Nanobody Mutations Against an Archaeal Lipoate–Protein Ligase

How can a nanobody hold a surface crowded with carboxylates? The site on this archaeal lipoate–protein ligase mixes acidic side chains with a few hydrophobic ones, spread over helices, strands and loops. Any polar group buried there gives up water and needs a partner in return. Nothing here is measured in a laboratory: the structures are computed, and so is each outcome.

Target: MTRSGSVKVPDGKLVEVTLTGDERIESARVTGDFFLEPPEARAELEAALEGKPLDVDREALVEAIEAVDAQFIGFDADHLAEATMEAIA

Starting nanobody: EVQLVESGGGLVQPGGSLRLSCVGSGRISSAAFMGWYRQAPGQEPEFLARIFRSGNIRYADSVKGRFTISRDLAKSTVYLQMDYLKPEDTAVYYCNARSNRRSTDAWGQGTQVTVSS

This is the structural model for those sequences.
């Protein structure tokens, strides 16, 4: 079953999350019109979500996301965590 | 909050070297990365180097091979070693720390580097 969530950042970018899994996030895709430097870090963002239980705390998501080695442009870790929580709900 | 203080700037002849230091206080360990920028009068700020929390390093092409970023975690200090300095390197050099949690930056006051004969 595919789940999705999104956040439109005020004066910023759209952040979308699409994920699958029943008890844990088995796969996650992060899309939108934001930028990452370096752009290859998108896979690291997706990996930060994967493996998390579907009852994960929002703060645990924020901590995993903010630790990715990249500059986030147009969004922050709170925004991506919010989109992920929406997808899970 | 994070506070950053740069030091080590000064006047140096072309071909010379300087080492800049940036001492952080507060929640510096929660920063996703720390790095260095510079700005000459009338120009936009230029990215030079950054070191991520993981220890991974990135440089701007313009300074790769001449500048080296490093850190001492025990002293909450980031360094920029600048070798083979040219008059074009004359600028105010700024230390930066960035949090990905809210995509916010902390900046130091800047330290002047002047390269002239």
């Amino acid at each position: 079953m595919t789940r999705s969530g999104s956040v439109k950042v005020p004066d910023g970018k759209l952040v979308e999350v699409t994920l699958t899994g029943d008890e844990r996030i088995e796969s996650a895709r992060v899309t939108g019109d934001f930028f990452l430097e370096p752009p290859e870090a998108r896979a690291e963002l997706e990996a930060a979500l994967e493996g998390k239980p579907l009852d994960v705390d929002r703060e645990a998501l924020v901590e995993a996301i903010e630790a990715v080695d990249a500059q986030f442009i147009g969004f922050d870790a709170d925004h991506l965590a919010e989109a992920t929580m929406e997808a899970i709900a | 909050e994070v506070q950053l203080v740069e030091s080590g700037g000064g006047l140096v002849q072309p071909g010379g070297s300087l080492r800049l230091s940036c001492v952080g206080s507060g929640r510096i360990s929660s920063a996703a990365f720390m790095g260095w920028y510079r700005q000459a009068p009338g120009q936009e700020p230029e990215f030079l180097a950054r070191i991520f929390r993981s220890g991974n390093i990135r440089y701007a092409d313009s300074v790769k091979g001449r500048f080296t970023i490093s850190r001492d975690l025990a002293k909450s200090t980031v360094y920029l070693q600048m070798d083979y300095l040219k008059p074009e390197d004359t600028a105010v050099y700024y230390c930066n720390a960035r949090s990905n949690r809210r995509s916010t930056d902390a900046w130091g006051q800047g330290t002047q580097v002047t390269v002239s004969s």

Numbering runs sequentially along each chain, without an antibody scheme. At the start, the binder's CDR1 meets target Q71, CDR2 reaches target E37, P38 and D69 to Q71, and CDR3 extends across the target from E59 to D78. Each step mutates the incumbent, the best design so far, and is compared with it.

Q: Can I make A32S without worrying about losing binding?

A: Yes, predicted binding improves. In CDR1, A32 only grazes the target's helical E66, whereas serine hydrogen-bonds to that residue's backbone. Binder R101 also gains packing against E66. The hydroxyl probably helps by adding a polar contact with little extra bulk. This variant becomes the incumbent.

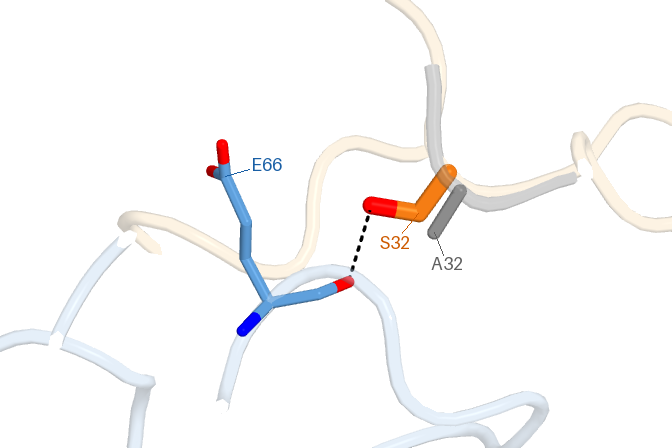
A32S is shown beside target E66, with the old side chain gray, the new one orange and target residues blue. Here and below, any dashes link polar atoms that lie close in one sampled model; some don't hold up in repeat predictions, and the text doesn't count them.

Q: Does combining S32R with N56S damage the interface?

A: Yes, predicted binding suffers badly. The incumbent's S32 hydrogen-bonds to the backbone of target E66, and its N56, in CDR2, to target D69. The variant cannot be placed reliably, so its contacts are unknown and neither mutation can be singled out.

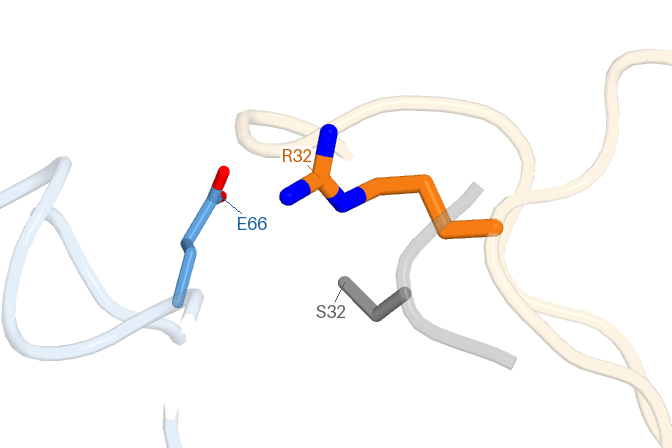
S32R is shown near target E66.

Q: I need a binder at least as good as the incumbent. Does R101K clear that bar?

A: No, it is predicted to fall short. R101, in CDR3, forms salt bridges with target E59 and E66, packs against V62 and E66, and makes backbone-to-backbone hydrogen bonds with A77 and D78. Lysine keeps only the V62 and D78 contacts. Charge alone seems insufficient, perhaps because arginine's broad guanidinium is better at spanning two carboxylates.

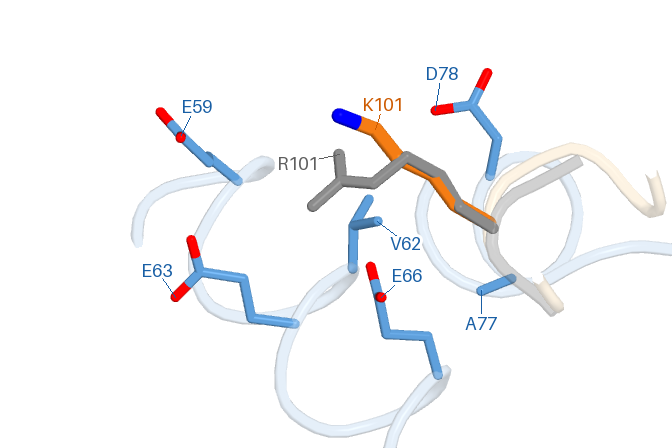
R101K is shown with target E59, V62, E66, A77 and D78.

Q: Is R50H a stronger binder, a weaker binder, or no different?

A: Weaker, by prediction. R50, in CDR2, hydrogen-bonds to Q71 on a target strand, and the shorter histidine hardly reaches it. Binder R98 also loses its packing on Q71, although R58 gains packing on target E37. A looser hold on Q71 is a plausible cause.

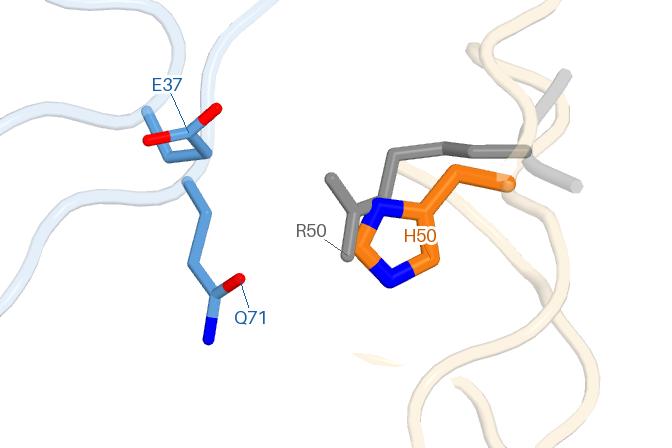
R50H is shown with target E37 and Q71.

Q: Does R101D retain, exceed or fall short of the incumbent's binding?

A: It is predicted to fall far short, and no dependable binding arrangement emerges. Aspartate puts a short, negative side chain where arginine pairs with target E59 and E66. Repulsion probably compounds the loss of those salt bridges.

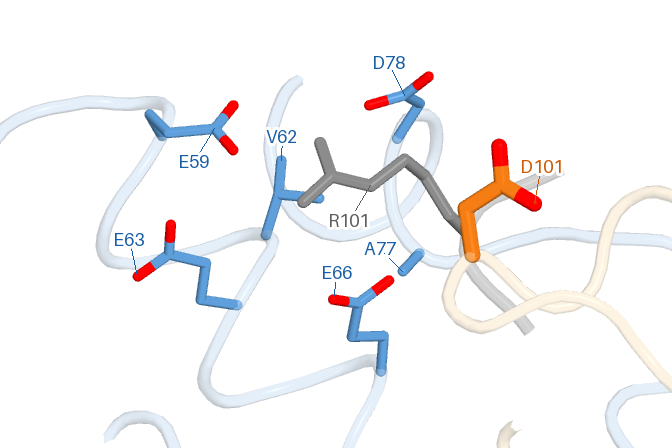
R101D, laid onto the earlier design's pose, is shown with target E59, V62, E66 and D78.

Q: What is the binding outcome of R101Y?

A: A predicted reduction. Tyrosine rests against target V62 and D78 but keeps none of arginine's salt bridges or backbone hydrogen bonds. Together, the three replacements suggest that this position wants arginine's combination of reach, shape and positive charge.

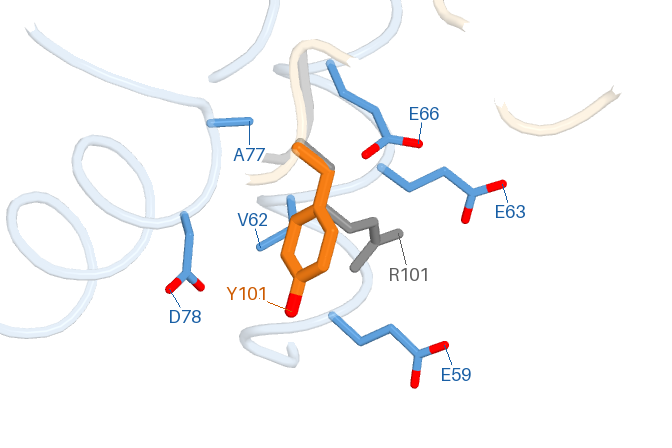
R101Y is shown with target E59, V62, E66 and D78.

Q: Can I introduce F52L and expect to keep binding?

A: No, predicted binding drops sharply. Leucine packs against target D69 and A70, just as this CDR2 phenylalanine does. Elsewhere, binder R50 gains a salt bridge with target E37, and binder S54 adds contacts with D69. In CDR3, however, R98 loses target Q71 and F72, and S103 loses target F75. The flat ring may set an orientation that the distant loop depends on.

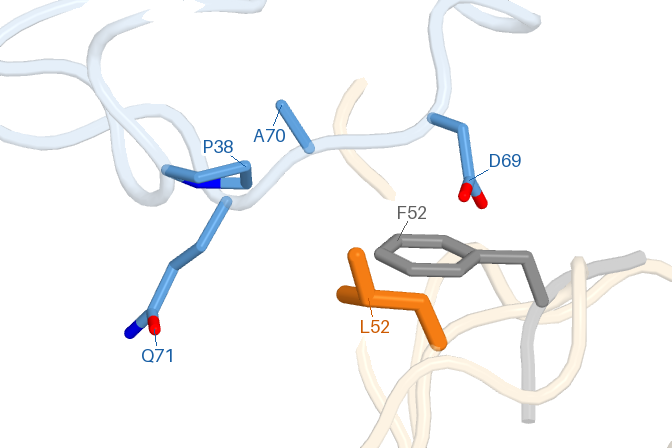
F52L is shown with target P38, D69, A70 and Q71.

Q: Does F52K together with R98K harm the interface?

A: Yes, binding is expected to suffer greatly. In the incumbent, F52 lies against target D69 and A70, while R98, in CDR3, packs on target Q71 and hydrogen-bonds to the backbone of F72. The double lysine variant has no trustworthy pose. Losing the ring is a suspect, given F52L, but the two effects cannot be separated.

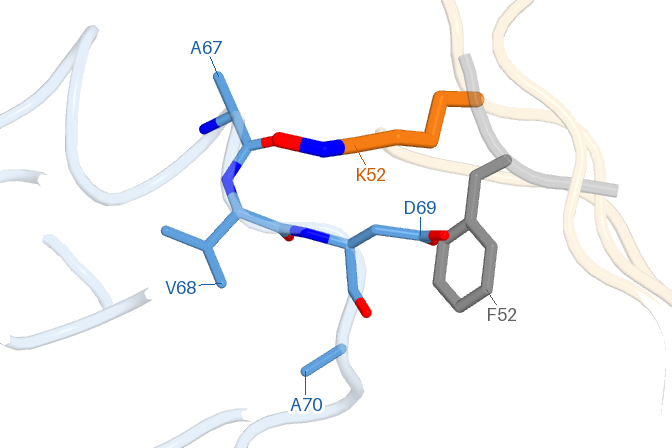
F52K is shown with target A67, V68, D69 and A70.

Q: Is N100G at least as good as the incumbent?

A: No, it is predicted to be far worse. N100, in CDR3, packs against target E66 and F72, hydrogen-bonds to the backbone of V68 and A70, and pairs its own backbone with that of A77. With glycine, the complex cannot be modelled with confidence. Removing the amide and making the loop more flexible probably costs a central anchor.

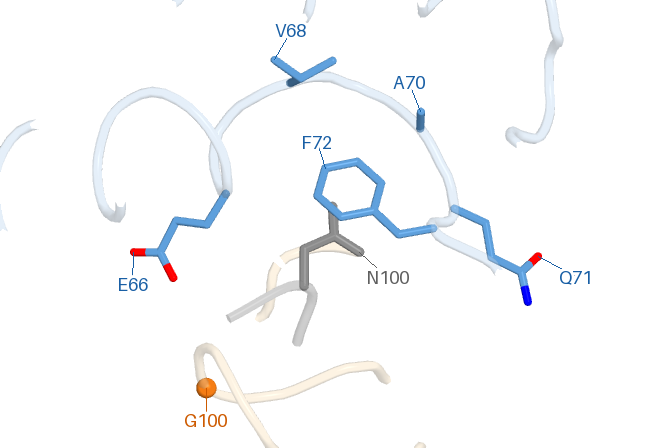
N100G, laid onto the earlier design's pose, is shown with target E66, V68, A70 and F72.

Q: Which bin suits S30R with S103N: stronger, weaker or unchanged?

A: Stronger, as predicted. Position 30, in CDR1, makes no lasting target contact before or after. In CDR3, S103 hydrogen-bonds to the backbone of target F75; asparagine keeps that bond, adds one to the backbone of F72 and packs against D76. Binder R98 loses its packing on target Q71. The amide offers a visible explanation, but the added positive charge could also help, so the credit belongs to the pair. Both mutations join the incumbent.

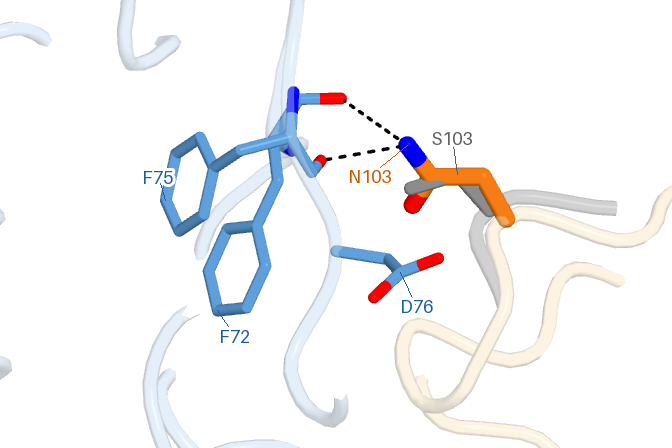
S103N is shown with target F72, F75 and D76.

Q: Does N103L exceed, retain or fall below the incumbent's binding?

A: It falls far below in the prediction. Leucine packs against target F72, F75 and D76 but cannot make asparagine's hydrogen bonds. Binder S32, N100 and R101 also lose polar contacts with target E66, despite gains at Q71, F72 and D78. Although its neighbours include two phenylalanines, this position apparently needs to satisfy their backbone.

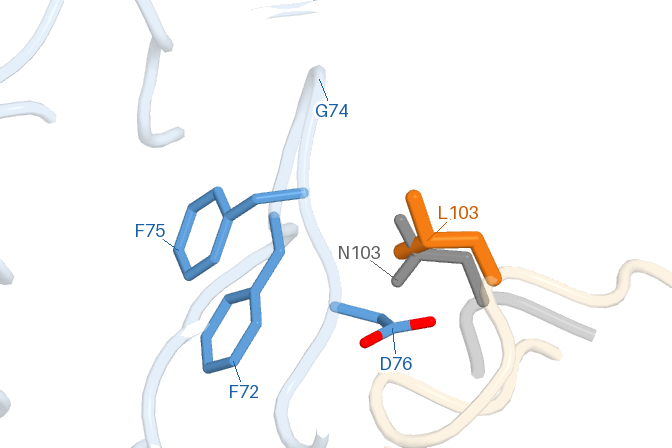
N103L is shown with target F72, G74, F75 and D76.

Q: What happens to binding with R53L and S54A?

A: A large predicted reduction. In CDR2, R53 gives up its salt bridge with target E66, and leucine packs on target A67 instead. S54 hydrogen-bonds to target D69, which alanine can do only through its backbone. Both mutations remove polar groups facing carboxylates, and either or both may be responsible.

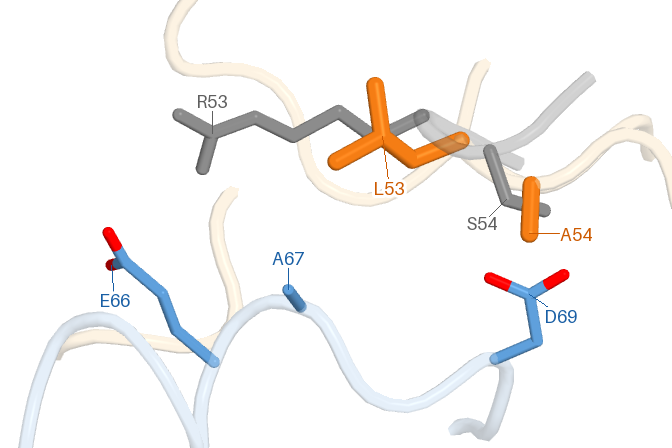
R53L and S54A are shown with target E66, A67 and D69.

Q: Can I make R50P and R53K without sacrificing binding?

A: No, predicted binding falls steeply. Binder R50's hydrogen bond to target Q71 and R53's salt bridge with target E66 both disappear, and neither replacement keeps a stable contact. Binder S32 and N100 lose their bonds to the E66 backbone, and R101 its bond to target A77. New packing by binder F47 and R58 does not compensate. Proline may also distort the start of CDR2, though its share is unknown.

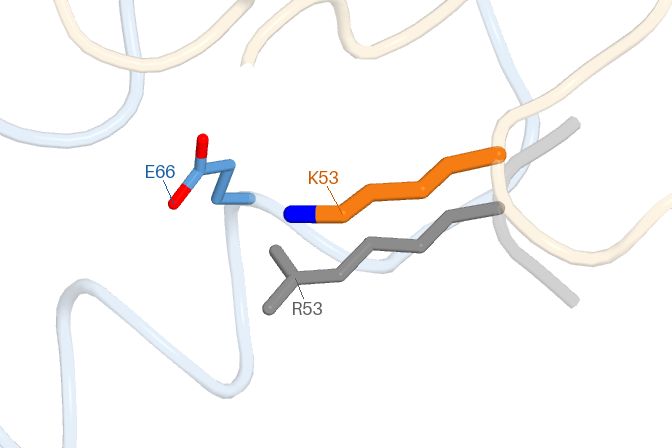
R53K is shown near target E66.

Q: Does N100R damage the interface?

A: Yes, severely, according to the prediction. The incumbent's N100 hydrogen-bonds to the backbone of target E66, A70 and A77, and nestles against E66 and F72. The arginine variant finds no convincing pose. With glycine also unfavorable, this spot seems to need a compact polar side chain, however acidic the surroundings.

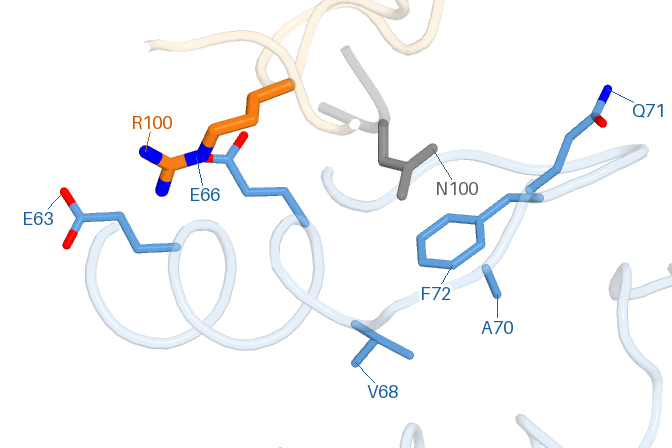
N100R, laid onto the earlier design's pose, is shown with target E66, V68, A70 and F72.

Q: Does R98L with R102Y at least match the incumbent?

A: No, it is expected to fall short. R98's hydrogen bond to the backbone of target F72 gives way to a glancing leucine contact with Q71. Also in CDR3, R102 brushes target D76 and D78, while tyrosine brushes E66. Binder S32 and N100 lose contacts with E66, although N100 gains a bond to F72 and R101 a salt bridge with D78. The weaker hold on E66 may matter, but neither mutation is isolated.

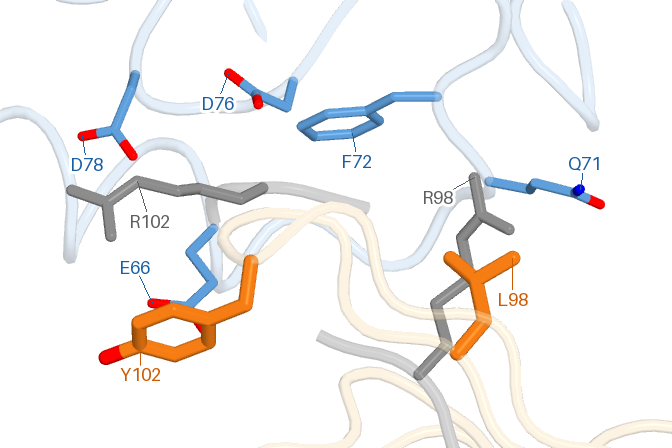
R98L and R102Y are shown with target E66, Q71, F72, D76 and D78.

Q: Is S32A with R98Y stronger, weaker or unchanged?

A: Weaker in the model. Tyrosine keeps the hydrogen bond to the backbone of target F72 and adds packing on Q71, while alanine loses serine's bond to the E66 backbone. Binder R30 gains a salt bridge with E66, R101 trades its E66 bridge for one with target D78, and F52 slips off target A70. The loss fits serine's earlier benefit, though tyrosine may contribute.

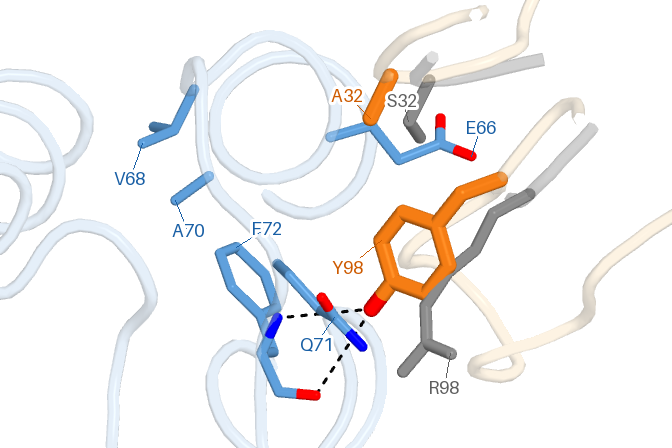
S32A and R98Y are shown with target E66, V68, A70, Q71 and F72.

Q: Does F33Q retain, exceed or fall short of the incumbent's binding?

A: It is predicted to fall short. F33, in CDR1, packs against target Q71, whereas glutamine only skims A70 and Q71. Binder R98 loses its bond to target F72, while R50 gains packing on Q71 and N100 a bond to the backbone of target V68. A rigid ring probably supports Q71 better than a flexible polar chain does.

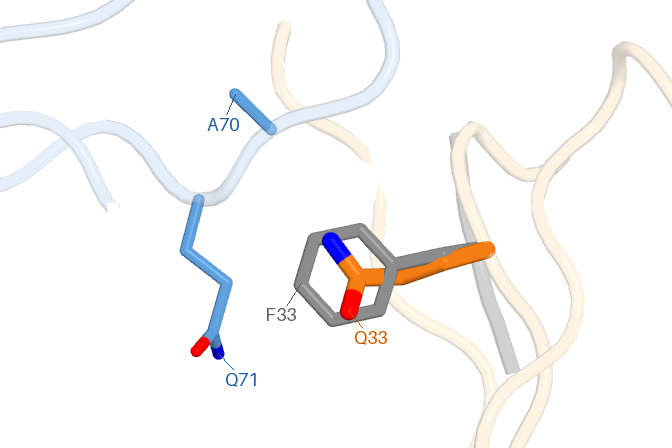
F33Q is shown with target A70 and Q71.

Q: What is the binding outcome of R98H?

A: A predicted improvement. Arginine's hydrogen bond to the backbone of target F72 disappears, and histidine makes no persistent target contact. The contacts do not explain the gain, but they suggest that this bond is dispensable. H98 is carried into the incumbent.

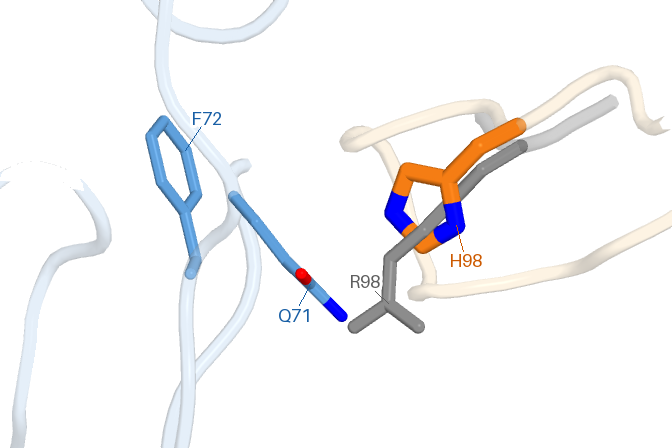
R98H is shown with target Q71 and F72.

Q: Can I make S32R on its own without losing binding?

A: No, predicted binding drops greatly. Arginine keeps serine's bond to the backbone of target E66, adds one to A67, packs against A67 and D69, and forms a salt bridge with D69. Binder N100 also gains a bond to target V68, but binder R53 loses its salt bridge with E66. The bulky cation may displace R53, a reminder that extra contacts need not mean a better fit.

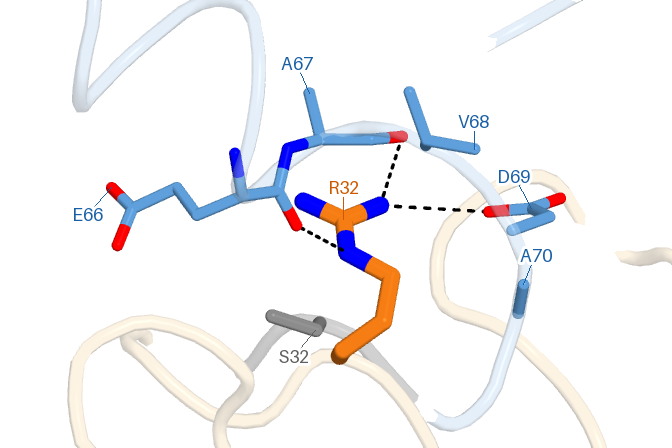
S32R is shown with target E66, A67, V68, D69 and A70.

The best design overall carries S30R, A32S, R98H and S103N. Its interface is modelled with confidence, and it is predicted to bind far better than the starting nanobody.

Final nanobody: EVQLVESGGGLVQPGGSLRLSCVGSGRISRASFMGWYRQAPGQEPEFLARIFRSGNIRYADSVKGRFTISRDLAKSTVYLQMDYLKPEDTAVYYCNAHSNRRNTDAWGQGTQVTVSS

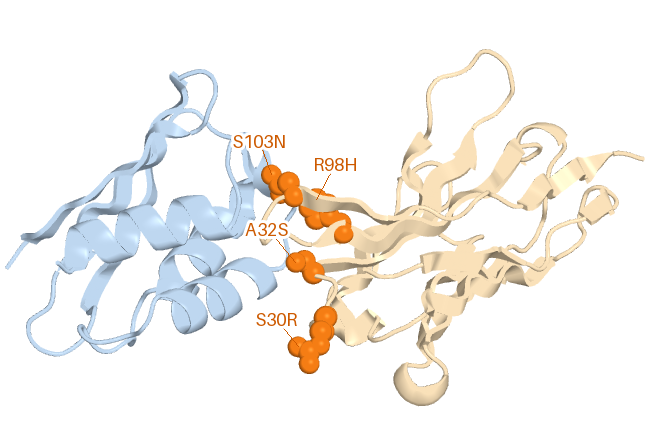
The whole final complex is shown with the target pale blue, the binder pale orange and the side chains that differ from the start as orange spheres.

For this target, the predictions favor an interface carried by CDR3: compact, polar N100 and N103 bonding to the target's backbone, and R101 bridging target E59 and E66. They also favor a small hydroxyl at binder position 32, facing the E66 backbone, and aromatic rings at 33 and 52, against the target's D69 to Q71 stretch. Arginine is preferred over histidine at 50, and histidine over arginine at 98, the latter for unclear reasons.

Other binder contacts look worth keeping, though none is tested alone: R53 with target E66, S54 and N56 with D69, R58 with E37, and R102 with D78. The predictions argue against lysine, tyrosine and especially aspartate at 101, leucine at 52 or 103, glutamine at 33, and glycine at 100. They also argue against arginine at 32 or 100: even on this acidic surface, positive charge appears useful only where the side chain fits.